The target is a RidA family protein.

Target sequence: MSKLRKKNNPIPQGKYVPASRSENIIYTAGMTPRKNGVLIQSGKISVAQPVCAYKEAVRQAADNALTAARNLLAEQEQLVKIISLTVYVNAEETFEEHSSLADFASEYLYDELGNIGIGSRTAIGVASLPGNSPVEIQLVAAISTEGKD

Starting minibinder sequence: SAELEFQLELRNMQEIQEEFKEVLEEMKKAGAKKHAKEMEKLLDKGQKVLDKMAALKGKTSAKDEKRKLDLYFEFYDIMRDAEKEEVAFAKQ

Predicted structure:
Amino acid sequence: MSKLRKKNNPIPQGKYVPASRSENIIYTAGMTPRKNGVLIQSGKISVAQPVCAYKEAVRQAADNALTAARNLLAEQEQLVKIISLTVYVNAEETFEEHSSLADFASEYLYDELGNIGIGSRTAIGVASLPGNSPVEIQLVAAISTEGKD
Amino acid sequence: SAELEFQLELRNMQEIQEEFKEVLEEMKKAGAKKHAKEMEKLLDKGQKVLDKMAALKGKTSAKDEKRKLDLYFEFYDIMRDAEKEEVAFAKQ
């Protein structure tokens, strides 16, 4: 606890920004389940494991994406919709439970935001992810501009 | 607007700098002198970048925007090194 940062803001792992905004829309970078400088879980998702073995990694990646979006809110702005959620799954070729993995992210966003945390979704497999991460998550969010021109 | 996004990003950069200052204090309390010396060097470099970035508030030319982007990448290069130092400290 005391050896690590108290707040875990996303740190870009390359030449990109954690999130961008244009008008009332925020787009995040793809986020892996890094916490305190490391992936909390690495390795391809295995068909030999229950899907729940990856729940915390999926939730952490979703949290990192949501944090990046929240960090672009001005004082009187709020998120009003998660328009789109994309879950990239680094799994063994025979794995077919992408939607079940992505549900952990959707449930996390619902826990944090209620109904506005639920929008469109893509959950797809990929050949690999950086650091052999099991998942990577990107979201697109709408914000309220009430109190602005 | 581009200026609003710039100021939010600068705030976020300053917050990350402050988070690593807290890690530096933990390194000092633990007597981890080598880690603390390296972190202090990194945070000094980070602060110089933050000062240069802050000087660009309100400047919006194409040259200014390129400069902001270059400083942004420089800062996060430094912060990635700070993160590696933090991880190394935590593993002791």

All structures and binding outcomes described here are computed predictions, not measurements.

Round 1 makes the substitution N12A in helix 1 of the binder, where N12 rests against target N71 and hydrogen-bonds to its backbone. Versus the starting design, the variant is predicted to be the stronger binder, and it becomes the running best. A12 still touches N71, without the hydrogen bond. Binder E15 and E19 gain hydrogen bonds to target N9, and binder E22 to target K6, while binder E83 loses its bond to target G37. The smaller side chain may let helix 1 settle more favorably.

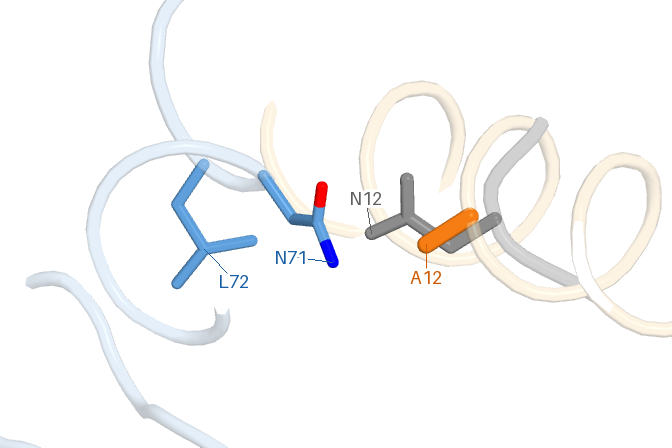
N12A is shown beside target N71 and L72, with the old side chain gray, the new one orange and target residues blue. Throughout, dashed lines are the polar contacts of just the one model drawn; the discussion ignores those that don't recur across predictions.

Round 2 tests F73E in helix 3, where F73 lies against target K15 and Y16. The modelled result is weaker binding, so F73 stays. E73 forms a salt bridge with K15 but loses Y16, suggesting that a charge pair does not replace the ring's packing on this loop.

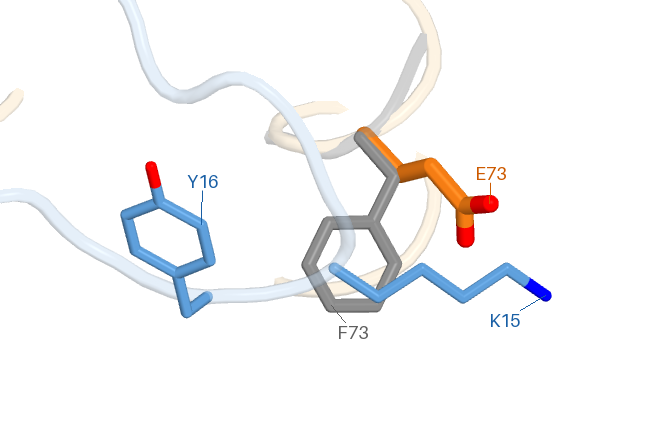
F73E is shown with target K15 and Y16.

Round 3 introduces F89I near the end of helix 3, where F89 contacts target L4. Incorporating it is expected to leave affinity about the same, and it is not kept. I89 also contacts L4, so either hydrophobic side chain appears adequate.

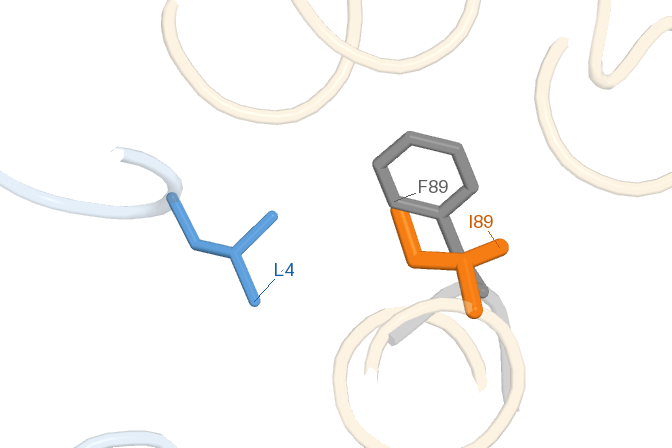
F89I is shown with target L4.

Round 4 combines E5W and F20I in helix 1. E5 touches target R21 and hydrogen-bonds to its backbone, while F20 sits against target R5 and I11. The pair is predicted to make the design bind far worse and is discarded. W5 trades R21 for contact with target L72, and I20 loses I11 and only grazes R5. Either the missing hydrogen bond or the reduced packing could be responsible, or both.

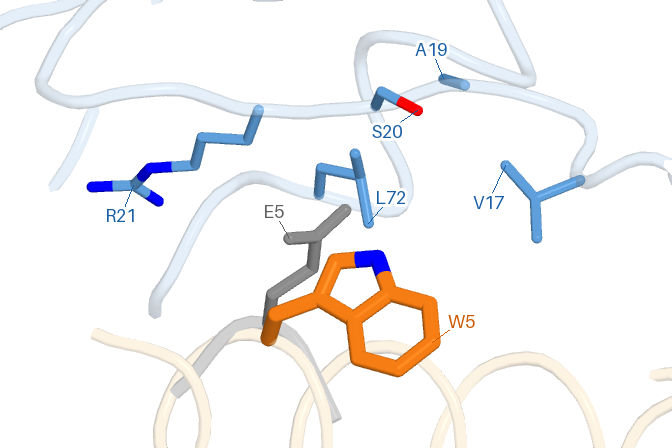
E5W is shown with target V17, A19, S20, R21 and L72.

Round 5 tests Y72Q in helix 3, where Y72 leans on target V17. Versus the running best, this variant is predicted to be the stronger binder, and it is carried forward. Q72 makes only marginal contact with V17 and nothing new appears elsewhere, so the contacts do not explain the gain.

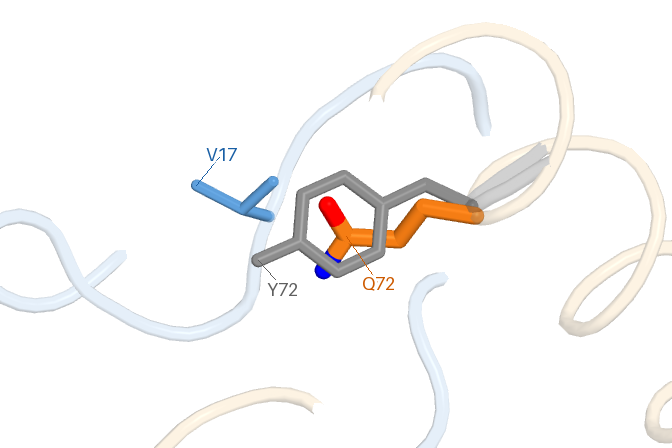
Y72Q is shown with target V17.

Round 6 pairs E15D in helix 1 with R80E in helix 3. E15 forms a salt bridge with target K7 and a hydrogen bond with target N9; R80 bonds to the backbone of target P12 and touches target Q13. Together they produce much weaker computed binding, and neither is kept. D15 loses K7 and scarcely reaches N9, while E80 retains only Q13. Binder E5 and A12 also lose contacts. Aspartate may be too short, and glutamate cannot donate arginine's hydrogen bond, but the two effects are not separated.

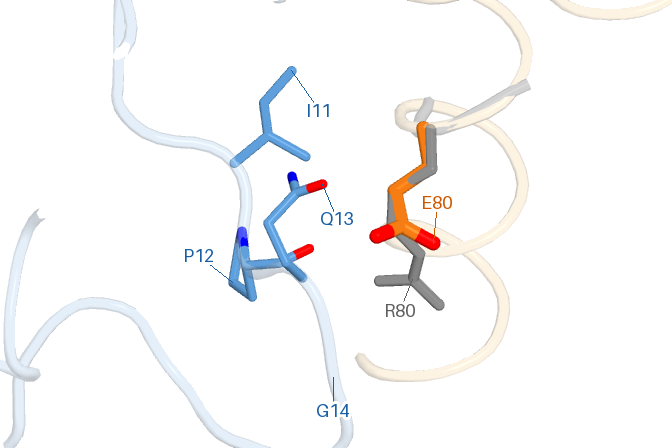
R80E is shown with target I11, P12, Q13 and G14.

Round 7 makes E83Q in helix 3. E83 contacts target I11 and G37, hydrogen-bonds to target Q13 and forms a salt bridge with target R34. Incorporating the substitution is expected to reduce affinity, so E83 remains. Q83 preserves the packing but neither polar interaction. Because the two side chains are similar in size, the negative charge is probably what matters.

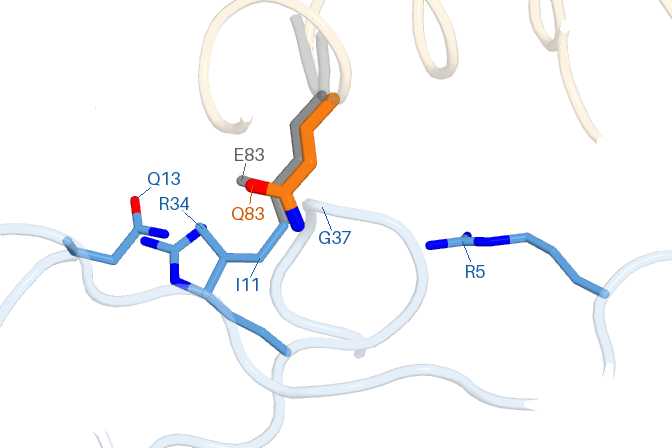
E83Q is shown with target R5, I11, Q13, R34 and G37.

Round 8 combines E5D and F20L. In the running best, E5 touches target S20 and R21 and bonds to the R21 backbone, and F20 contacts target R5 and I11. The substitutions make the design bind worse in the prediction and are dropped. D5 hardly reaches R21, and L20 keeps R5 but not I11. As in round 4, the positions change together, but conserving charge and hydrophobicity seems insufficient when reach is lost.

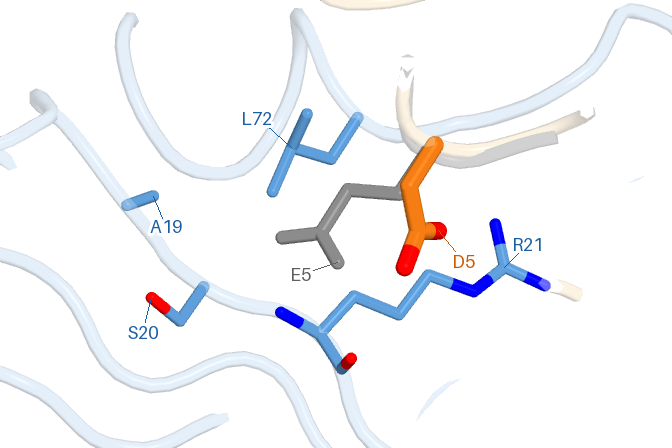
E5D is shown with target A19, S20, R21 and L72.

Round 9 tests E40Q in helix 2, at a position with no persistent target contact. The variant is predicted to bind about as well as the running best, which stands. Q40 also stays clear of the target, which probably explains why removing this charge matters little.

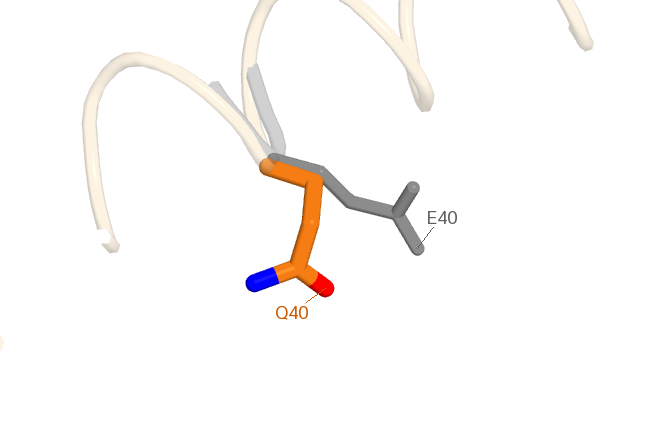
E40Q is shown, with no target residue near enough to draw.

Round 10 pairs A2S in helix 1 with T60D in a loop; neither original residue steadily touches the target. The result is essentially unaltered modelled binding, and the pair is not retained. S2 and D60 likewise make no lasting contact, consistent with positions outside the interface.

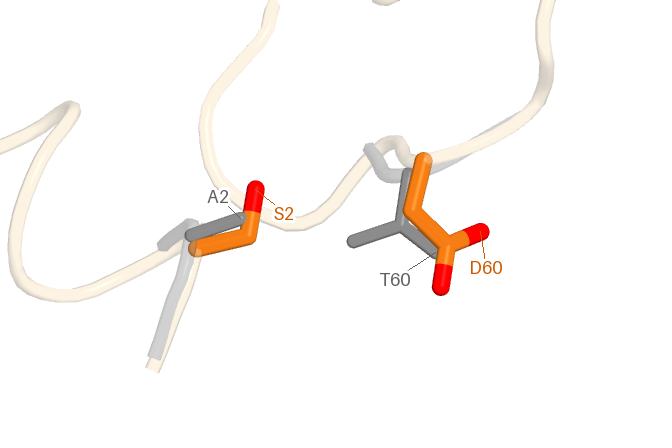
A2S and T60D are shown, with no target residue near enough to draw.

Round 11 introduces E9Q in helix 1, where E9 brushes target V17, A19 and L72. Incorporating it is not expected to alter affinity appreciably, and the running best is unchanged. Q9 rests on L72 and hydrogen-bonds to the A19 backbone, and binder R11 bonds to the backbone of target N71. These bonds may only repay the cost of displacing water.

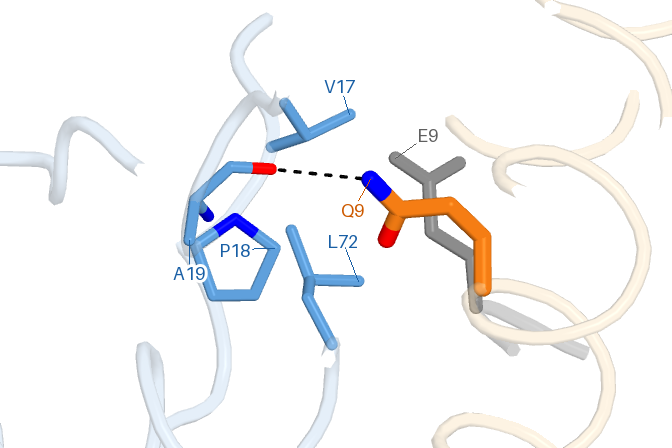
E9Q is shown with target V17, P18, A19 and L72.

Round 12 combines A2S, away from the interface, with I16V in helix 1, where I16 contacts target N9 and I11. The pair is predicted to make the design bind worse and is set aside. S2 remains out of contact, while V16 keeps I11 and loses N9. Valine's shorter reach is a plausible cause, although I16V is not tested alone.

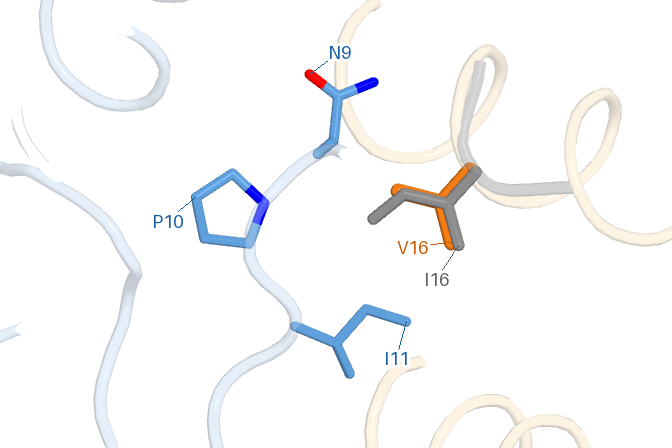
I16V is shown with target N9, P10 and I11.

Round 13 combines E9H with E38K. E9 lightly touches target V17, A19 and L72, and E38, in helix 2, has no stable target contact. Versus the running best, the variant is computed to be the stronger binder, and both substitutions are carried forward. H9 lies against V17 and L72 and hydrogen-bonds to the A19 backbone, binder R11 bonds to the backbone of target N71, and K38 stays off the interface. E9Q makes the same hydrogen bonds without benefit, so the ring's contact with V17 may be the difference. An indirect effect of the charge reversal at binder position 38 cannot be excluded.

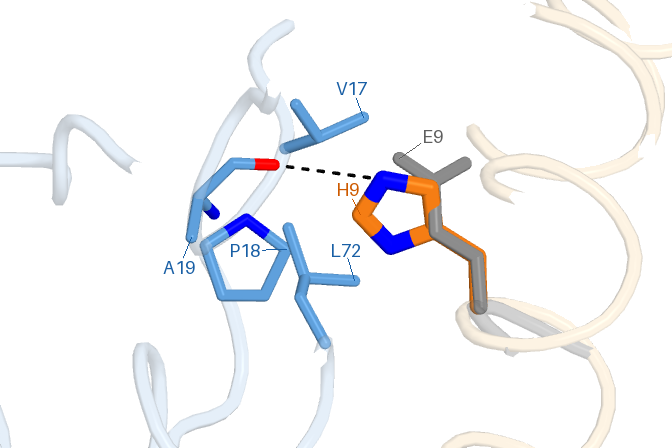
E9H is shown with target V17, P18, A19 and L72.

Round 14 pairs I16V with K41E in helix 2. I16 still contacts target N9 and I11, whereas K41 has no regular partner on the target. Predicted binding is about the same, and neither substitution is kept. V16 again loses N9, and E41 makes no steady contact. Losing that packing is therefore not always costly; the contrast with round 12 may reflect the accompanying substitution or the changed running best.

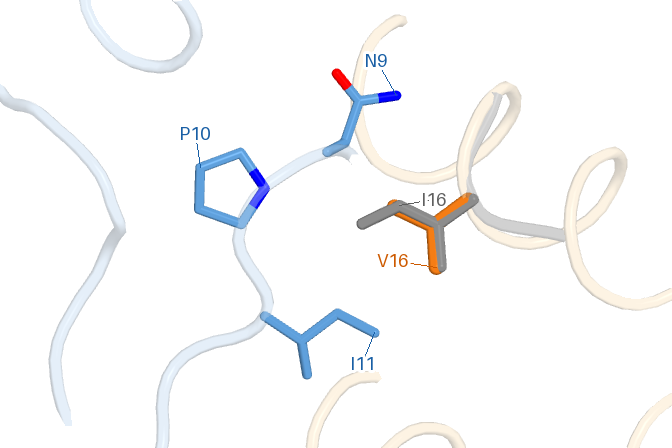
I16V is shown beside target N9, P10 and I11.

Round 15 tests L8Y in helix 1, where L8 nestles against target L72 and L73. Incorporating it is expected to reduce affinity, so L8 is retained. Y8 touches target L72 and A74 but no longer L73. The larger, more polar ring probably fits this leucine patch less well.

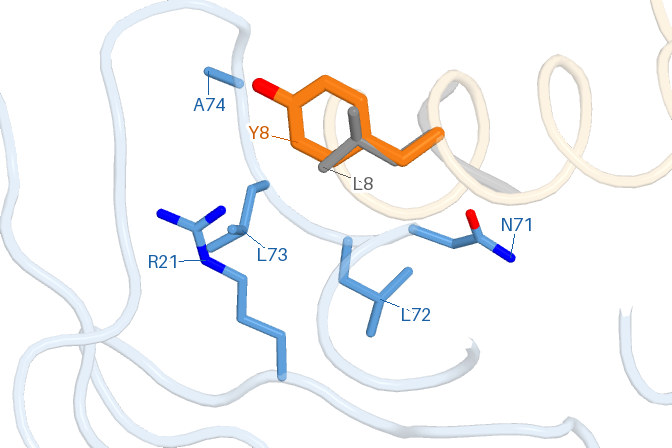
L8Y is shown with target R21, N71, L72, L73 and A74.

Round 16 combines E19W in helix 1 with E83R in helix 3. On the target, E19 forms a salt bridge with R5, touches K7 and hydrogen-bonds to N9, while E83 pairs with R5 and R34, bonds to Q13 and contacts I11 and G37. The substitutions are predicted to make the design bind worse and are not adopted. W19 touches only target N8, and R83 hydrogen-bonds to that residue and lies against target N36 and G37. Binder F20, V23 and E86 also lose their contacts with target R5. Removing acidic partners from this basic region is the likely cause, though neither substitution is isolated.

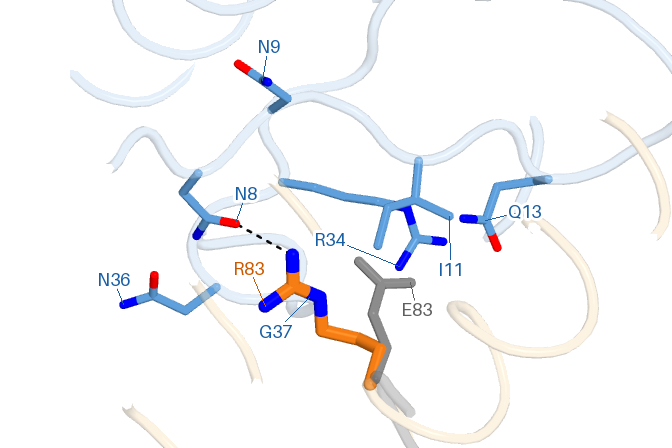
E83R is shown with target residues including N8, R34, N36 and G37.

The best design overall is the round 13 variant, which carries E9H, N12A, E38K and Y72Q. It is predicted to bind far better than the starting design, and its interface is modelled with confidence.

Final sequence: SAELEFQLHLRAMQEIQEEFKEVLEEMKKAGAKKHAKKMEKLLDKGQKVLDKMAALKGKTSAKDEKRKLDLQFEFYDIMRDAEKEEVAFAKQ

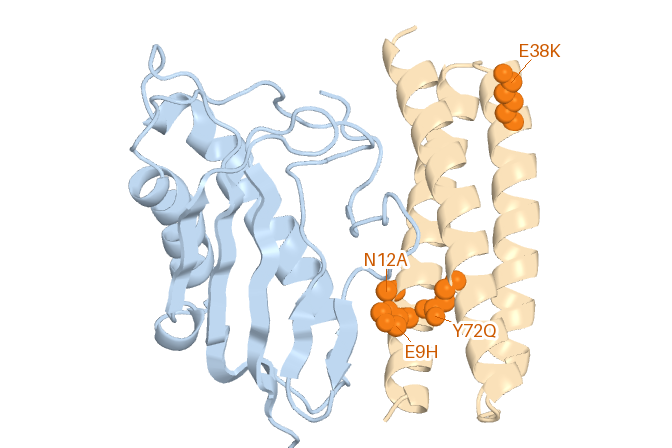
The final complex is shown with the target pale blue, the binder pale orange and the side chains that differ from the start as orange spheres.

The predictions favor a binder that uses helices 1 and 3 to present long acidic side chains to the target's basic loops. Binder E19, E83 and E86 surround target R5, with E83 also reaching target R34, and binder E15 pairs with target K7. The evidence for charge is clearest at position 83, where even glutamine lowers predicted affinity. Binder E5 and R80 add hydrogen bonds to the target backbone, although their value, like that of E15 and E19, is inferred from paired substitutions.

For packing, the predictions favor leucine at binder position 8 against target L72 and L73, and phenylalanine at 73 against target K15 and Y16. With less certainty, they support binder F20 and I16 against target I11. Alanine is preferred to asparagine at binder position 12 and glutamine to tyrosine at 72, while histidine at 9 is favored in combination with lysine at 38. Binder positions 2, 40, 41, 60 and 89 offer no evident gain from the substitutions tried. The changes to avoid are neutralizing or reversing interface charges, shortening side chains that must reach the target, and replacing well-fitted hydrophobic residues with charged or bulkier polar ones.